# Refining a minibinder against a Cytophagales response regulator

The starting design is an 84-residue helical minibinder that sits against a response regulator from Cytophagales.

Target sequence: METIVKKKVLYVDDEYPNRITFQITYRNDVDIILADSADEALEILKEEEGIEIVITDLRMPGKSGLDLIKEAREQFPDVRFCLLTGFEVTSEIKEALDSKILQQYFRKPFERSQILDFVNS

Starting binder: NRELEEEAEALARELPGDKEMSRAFLNIARFVIENGEISLSAEELREFLKEGGKSDETIERFIRAYERFMRIFRRFRRRRRRRQ

Structure prediction before any mutation:
Amino acid sequence: METIVKKKVLYVDDEYPNRITFQITYRNDVDIILADSADEALEILKEEEGIEIVITDLRMPGKSGLDLIKEAREQFPDVRFCLLTGFEVTSEIKEALDSKILQQYFRKPFERSQILDFVNS
Amino acid sequence: NRELEEEAEALARELPGDKEMSRAFLNIARFVIENGEISLSAEELREFLKEGGKSDETIERFIRAYERFMRIFRRFRRRRRRRQ
């Protein structure tokens, strides 16, 4: 019996309900690592091999998701970054897309298929 | 479906003292409503909730609410099948 190799995704969100929901929703589609802060996410990126995608909430205590992406991009240029937001798209997000430090954003609530399409793109 | 959403909301209110768990419950219920039944056993769910550092009492209340919601969901689906 062959095992399908799942892409390894780091999901970053400071709110427990969001982390558990993501894990449950996608547990059979991707190999999930969870982080509760931008700092924890950066440590995980340094320690874990094979992370292909980072999906992060924008608003978190301390460093924002966008701060995380800007820092991580320099050290991990092959990782694809997606930002999740609950509010209007800001000029800062548009600038990040235009400069290509950010590859995708989705507004919450997001559809399961949006994440899977991004992952498999 | 509004009927199932109202049932989920009622069950979430029975998880007092932990608004994060109520939010998580509603997120999961909405996922089930939109996508149909998920292959998530109570044991799997219990394991995920333990990793989140919640008390055993909170976890068991969540599990009971989840199981009750799934019974309601399955009954709703059986009613739809009979009409077809």
């Amino acid at each position: 019996m062959e095992t399908i190799v799942k892409k390894k995704v780091l999901y970053v969100d400071d709110e427990y309900p969001n982390r558990i929901t993501f894990q449950i929703t996608y547990r059979n589609d991707v190999d999930i690592i969870l982080a509760d802060s931008a700092d924890e996410a950066l440590e995980i990126l340094k320690e874990e091999e094979g992370i292909e995608i980072v999906i992060t909430d924008l608003r978190m205590p301390g460093k924002s998701g966008l701060d995380l992406i800007k820092e991580a991009r320099e050290q991990f240029p092959d990782v694809r970054f997606c930002l999740l937001t609950g509010f209007e798209v800001t000029s800062e997000i548009k600038e990040a897309l235009d400069s290509k430090i950010l590859q995708q954003y989705f507004r919450k609530p997001f559809e399961r298929s949006q994440i899977l399409d991004f992952v498999n793109s | 479906n509004r009927e199932l959403e109202e049932e989920a909301e009622a069950l979430a209110r029975e998880l007092p003292g932990d608004k994060e768990m109520s939010r998580a419950f509603l997120n999961i219920a909405r996922f089930v409503i939109e996508n149909g039944e998920i292959s998530l056993s109570a044991e799997e769910l219990r394991e995920f909730l333990k990793e989140g550092g919640k008390s055993d009492e909170t976890i068991e209340r969540f599990i009971r609410a989840y199981e009750r919601f799934m019974r309601i969901f399955r009954r709703f689906r059986r009613r739809r099948r009979r009409r077809q």

The binder's second and third helices, with their adjoining loops, cover a target helix. From helix 2, Glu20, Arg23 and Ala24 surround target Pro17, and Arg23 pairs with target Glu15. Asn27, Ile28 and Phe31 meet target Thr21, Ile24 and Thr25, respectively. Ser39, Leu40, Glu44 and Phe48 gather around target Arg27, while Lys54 rests on target Tyr16.

All structures and effects described here are a model's predictions and have not been verified by experiment. Each candidate is compared with its parent, the best design so far. Residues belong to the binder unless marked as the target's.

## The two contact helices

The first candidate changes Phe31 to Asn and Phe48 to Trp. Computationally, it binds far less well than the parent. Phe31 lies against target Thr25 and Arg112, and Phe48 against target Ile20, Gln23, Ile24 and Arg27. The candidate cannot be placed reliably, so lost nonpolar surface and crowding by the larger ring both remain possible causes.

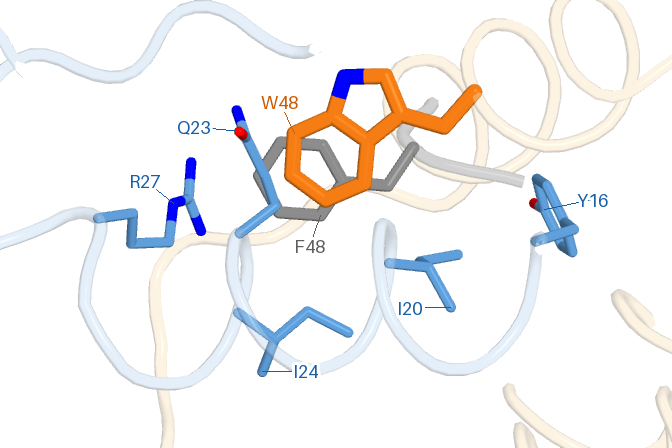
Phe48 to Trp, with the old side chain gray, the new one orange, and target Tyr16, Ile20, Gln23, Ile24 and Arg27 blue. Here and below, any dashes link polar atoms that lie close in one sampled model; the text follows the consensus of the predictions, so the two can differ.

Should Asn27 be changed to Leu, recognition of the target is expected to stay about the same. Leucine gives up a hydrogen bond to target Thr21 but still touches it and reaches target Pro17, plausibly an even trade. The parent stays.

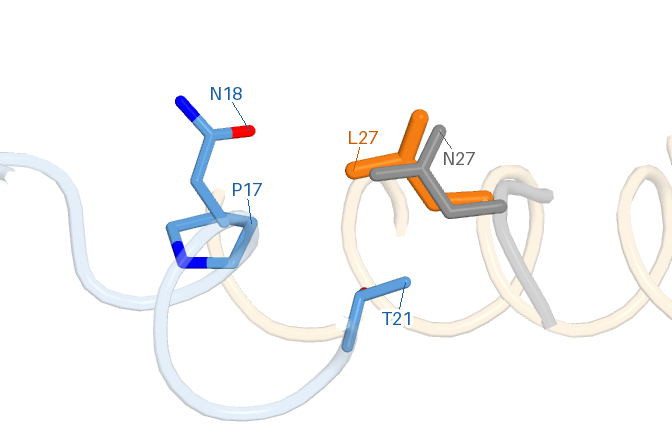
Asn27 to Leu beside target Pro17, Asn18 and Thr21.

Changing Phe31 to Tyr and Glu34 to Val seems to do little in the model, and neither is kept. Tyrosine preserves the ring's contacts with target Thr25 and Arg112, while position 34 goes from having no stable partner to grazing target Glu111.

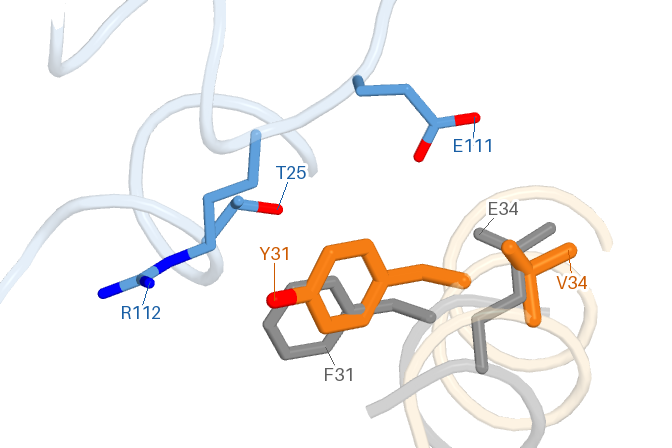
Phe31 to Tyr and Glu34 to Val, with target Thr25, Glu111 and Arg112.

Asn27 to Leu returns with Phe48 to Met, and calculations indicate that the pair favors complex formation. Leu27 exchanges target Thr21 for target Pro17. Met48 retains the contacts with target Gln23, Ile24 and Arg27, though not the one with target Ile20. Since Leu27 alone is neutral, the gain probably involves methionine, whose flexible chain may fit better than a rigid ring. Both substitutions enter the parent.

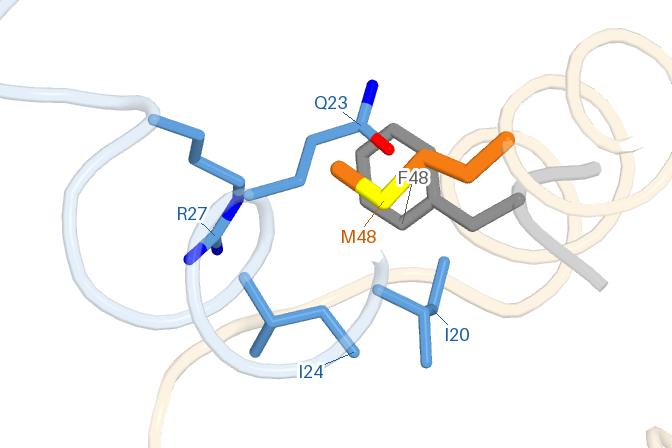
Phe48 to Met among target Ile20, Gln23, Ile24 and Arg27.

What Ile28 to Val with Met48 to Glu does to predicted binding is reduce it. Val28 keeps target Ile24 and adds target Thr21. Glu48 forms a hydrogen bond to target Gln23 and a salt bridge to target Arg27, but both it and Leu40 leave target Ile24. New contacts from Asn35, Ile38 and Ser39 do not rescue the candidate, suggesting that nonpolar cover matters more here than added polar bonds.

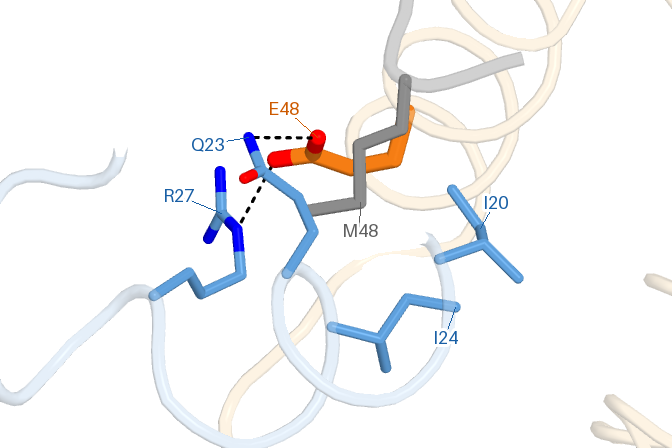
Met48 to Glu among target Ile20, Gln23, Ile24 and Arg27.

## The connecting loop and helix 3

Computationally, the binder carrying Glu37 to Asp compares favorably with the parent and replaces it. Neither acidic side chain holds a steady contact with the target, so the contacts do not explain this gain.

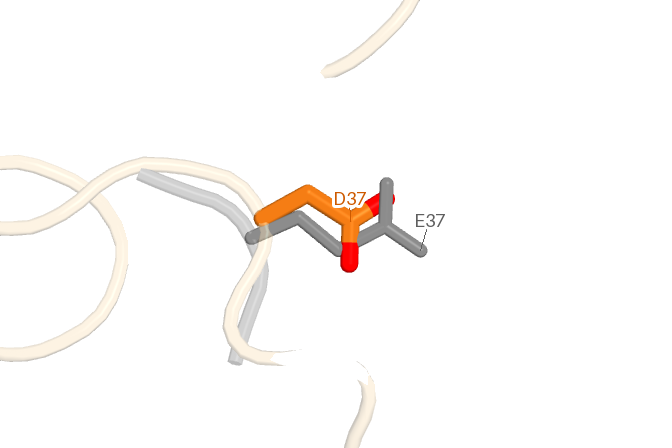
Glu37 to Asp, with no target residue near enough to draw.

Should Gly52 become Glu, recognition is predicted to deteriorate. Where glycine only brushes target Tyr16, glutamate lies against it and pairs with target Arg19. However, Met48 loses target Arg27, and Glu51 loses the hydrogen bond it makes to target Gln23 in the parent. The new salt bridge may cost more nearby than it earns.

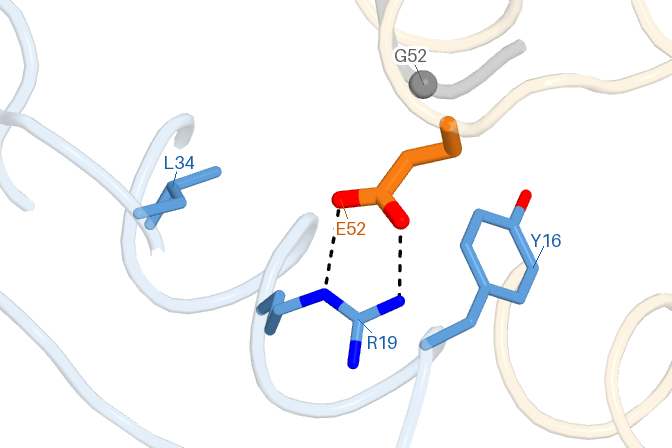
Gly52 to Glu near target Tyr16, Arg19 and Leu34.

Changing Ile38 to Asn and Leu49 to Met seems to help modelled binding, and both are carried forward. Position 38 loses its backbone hydrogen bond to target Arg27, and Leu40 also leaves that residue. Position 49 trades packing against target Tyr16 for light contact with target Tyr16 and Ile20. These changes offer no clear explanation, and neither substitution can be credited alone.

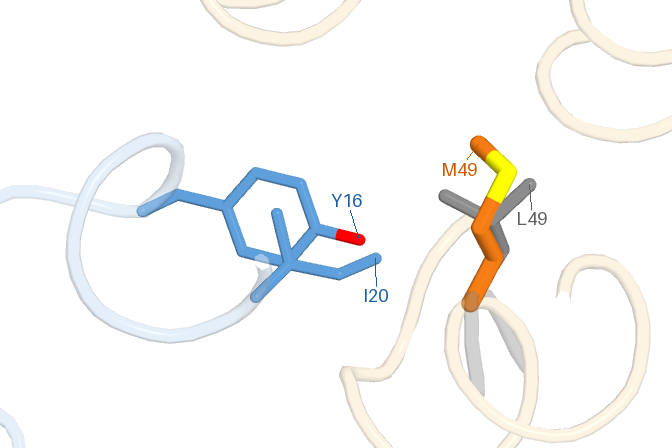
Leu49 to Met beside target Tyr16 and Ile20.

For Glu20 to Asn with Leu40 to Phe, calculations indicate less favorable complex formation. Position 20 keeps target Pro17 but releases target Tyr16, while Phe40 keeps target Ile24 and adds target Arg27. Either the lost tyrosine contact or extra bulk in the loop could be responsible.

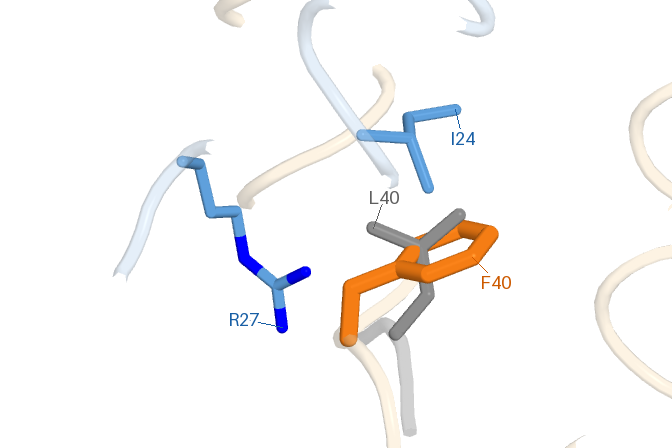
Leu40 to Phe beside target Ile24 and Arg27.

## Around target Tyr16 and Pro17

The effect of Leu45 to Met with Lys54 to Leu is a large drop in predicted binding. In the parent, Leu45 skims target Ile24 and Lys54 lies against target Tyr16. Lysine may suit this site because it offers a ring its hydrocarbon stem while its charge stays in water, but the candidate has no dependable pose to show which substitution matters.

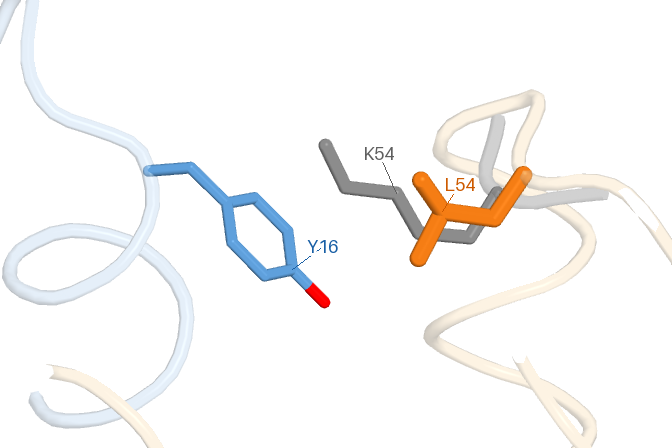
Lys54 to Leu near target Tyr16, with the candidate laid onto the parent's pose.

The binder carrying Leu27 to Gly and Met49 to Lys is computed to bind much less well than the parent, and its placement is uncertain. Glycine removes the side chain that meets target Pro17 and may loosen helix 2. Lysine brings a charge to where methionine lightly touches target Tyr16 and Ile20. Either could do harm.

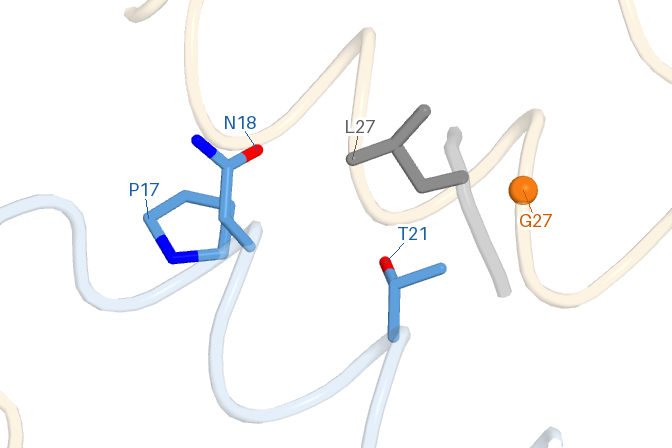
Leu27 to Gly beside target Pro17, Asn18 and Thr21.

Should Lys54 become Arg, predicted recognition continues essentially unaltered, so lysine stays. Arginine, also long and positive, preserves the packing against target Tyr16. It also comes near the like charge of target Arg19, which may offset any benefit.

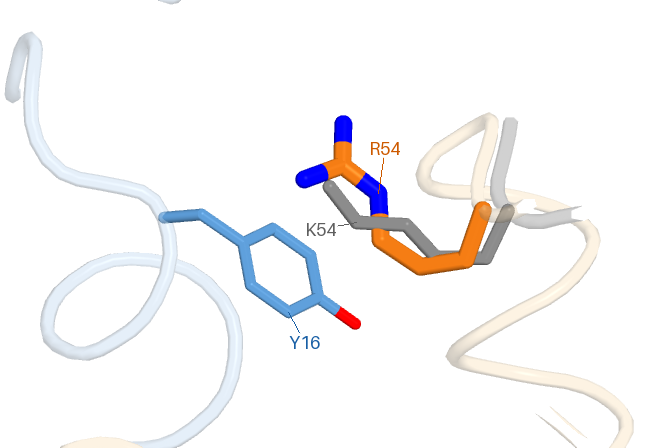
Lys54 to Arg beside target Tyr16.

## Around target Ile20, Ile24 and Arg27

Changing Ile28 to Tyr and Glu44 to Tyr seems to hurt greatly in the model. The parent's Ile28 nestles against target Ile20 and Ile24, and Glu44 forms a salt bridge with target Arg27. A large ring may not fit at position 28, and position 44 loses its charge, but no trustworthy pose emerges to distinguish these effects.

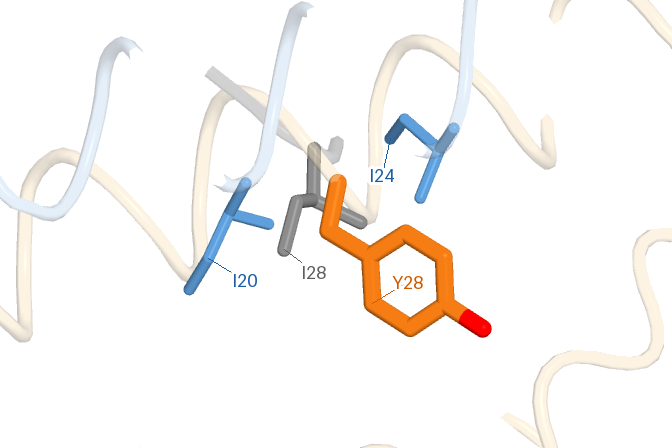
Ile28 to Tyr beside target Ile20 and Ile24.

Calculations indicate that Phe31 to Leu with Glu44 to Asp is roughly neutral toward complex formation, and the parent is retained. Leu31 keeps target Ile24 while shifting from target Thr25 to target Thr21, which Leu27 now also touches. The shorter Asp44 loses the salt bridge to target Arg27, so that bridge appears dispensable or compensated by the new packing.

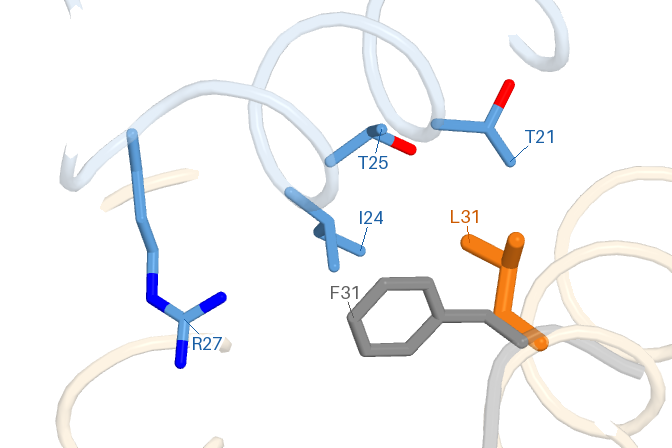
Phe31 to Leu among target Thr21, Ile24, Thr25 and Arg27.

What Ile28 to Ser with Glu44 to Asn does to predicted binding is reduce it sharply. Serine loses target Ile20 and scarcely reaches target Ile24, while Asn44 replaces the salt bridge to target Arg27 with a hydrogen bond. Because the previous candidate tolerates losing that bridge, the missing nonpolar bulk at position 28 is the likelier cause, though it is not isolated.

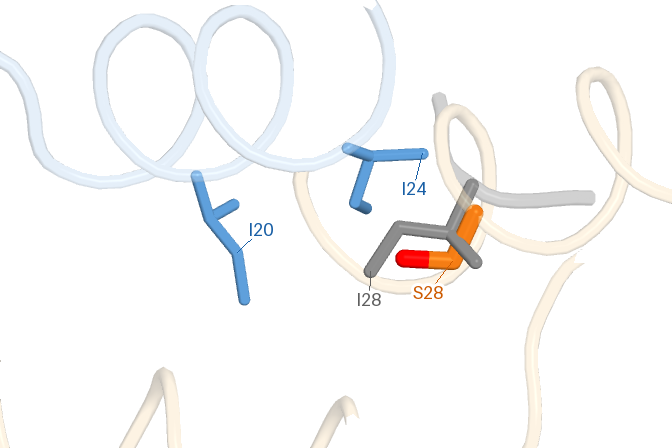
Ile28 to Ser beside target Ile20 and Ile24.

Computationally, the binder carrying Leu40 to Tyr compares very unfavorably with the parent. Like phenylalanine earlier, tyrosine keeps target Ile24 and adds target Arg27, so the contacts alone do not explain the loss. Both results fit the inference that this loop accommodates an aromatic ring poorly.

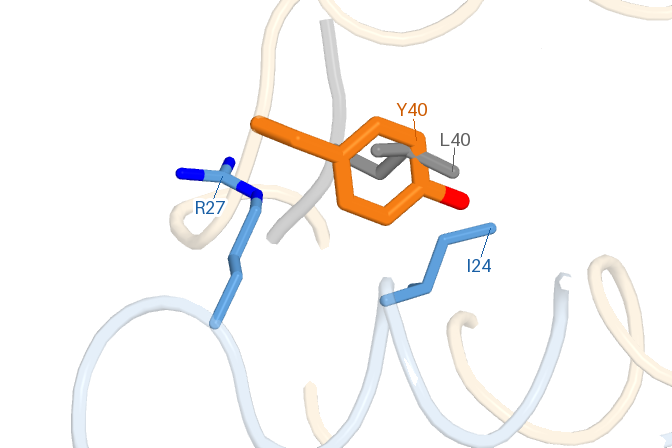
Leu40 to Tyr beside target Ile24 and Arg27.

Should Met49 become Glu, recognition is expected to deteriorate severely. Methionine's light contacts with target Tyr16 and Ile20 give way to a complex with no reliable arrangement. Together with the earlier lysine candidate, this suggests that either charge is costly in these nonpolar surroundings.

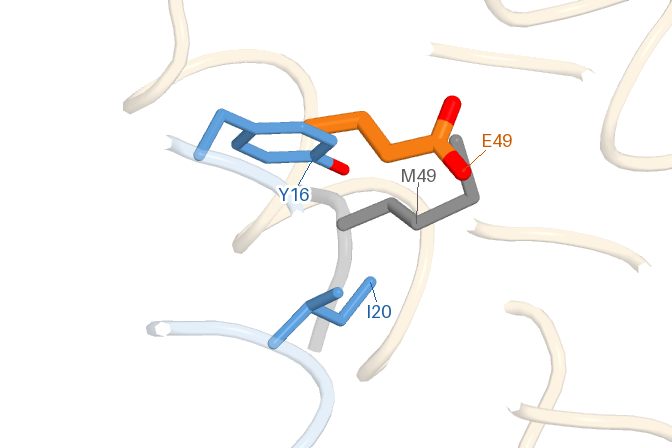
Met49 to Glu beside target Tyr16 and Ile20.

Changing Ala24 to Leu and Ile28 to Met seems to hurt modelled binding badly. Leu24 keeps target Pro17 but trades target Tyr16 for target Ile20, which position 28 gives up. Glu20 and Met21 also lose target Tyr16, and Phe31 loses target Ile24. Although Asn38, Leu40 and Met49 gain contacts, the pattern suggests that helix 2 is nudged out of its seat.

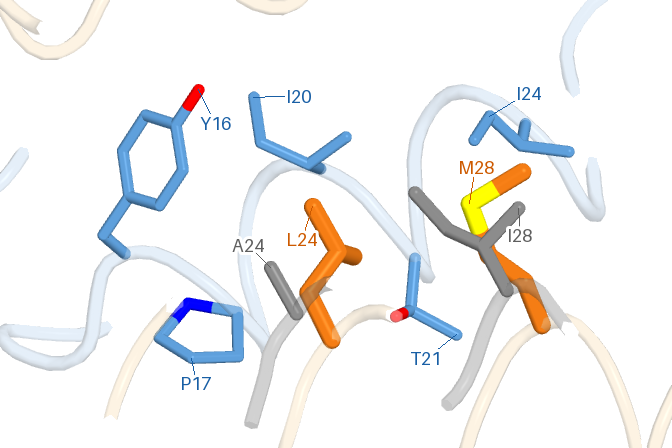
Ala24 to Leu and Ile28 to Met, with target Tyr16, Pro17, Ile20, Thr21 and Ile24.

## Helix 4

Calculations indicate that Arg83 to Ile is about neutral toward complex formation, and it is not kept. Neither side chain engages the target steadily from this position near the binder's C-terminus.

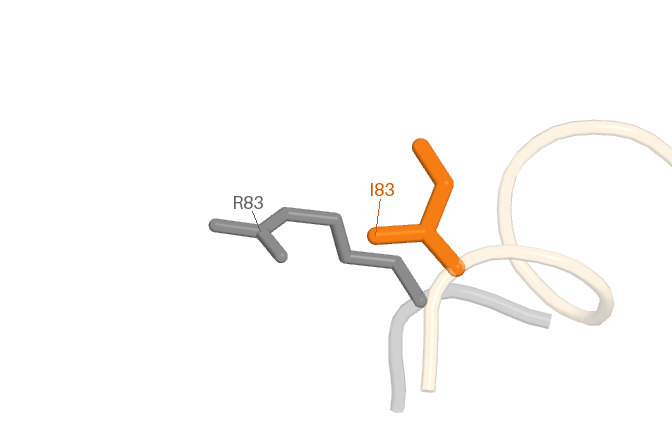
Arg83 to Ile, with no target residue near enough to draw.

## The whole interface

The best design carries Asn27 to Leu, Glu37 to Asp, Ile38 to Asn, Phe48 to Met and Leu49 to Met. It is predicted to bind far better than the start, and its interface is modelled with confidence.

Final binder: NRELEEEAEALARELPGDKEMSRAFLLIARFVIENGDNSLSAEELREMMKEGGKSDETIERFIRAYERFMRIFRRFRRRRRRRQ

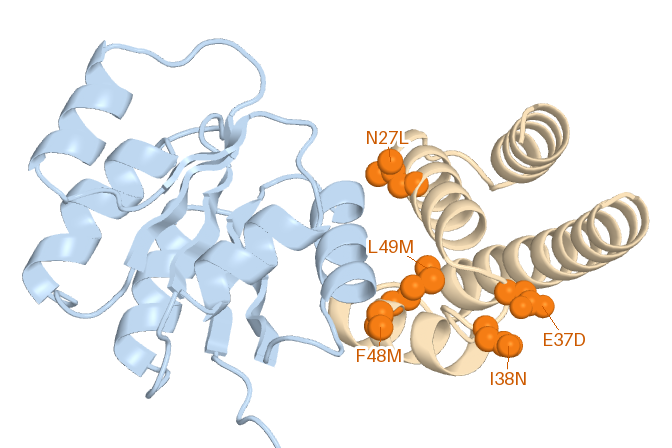
The final complex, with the target pale blue, the binder pale orange and side chains that differ from the start as orange spheres.

The predictions favor moderately sized nonpolar side chains over the target helix. Ile28 and flexible Met48 cover target Ile20 and Ile24, with Leu40 and Phe31 also meeting the latter. Position 31 appears to accept tyrosine or leucine too. Small Ala24, along with Glu20, Met21 and Leu27, covers the patch at target Tyr16 and Pro17, flanked by an uncharged Met49 and a long lysine or arginine at position 54.

Polar contacts border this core: Arg23 with target Glu15 and Asn18, Glu51 with target Gln23, and both the Ser39 backbone and Glu44 with target Arg27, although the Glu44 bridge seems negotiable. Asp37 is favored without a direct contact.

The predictions argue against charge at position 49, aromatic rings at position 40 and glutamate at position 52. With less certainty, because those substitutions come in pairs, they also discourage replacing Ile28, enlarging Ala24, or putting glutamate or tryptophan at position 48. On this target, they favor preserving nonpolar fit over adding salt bridges.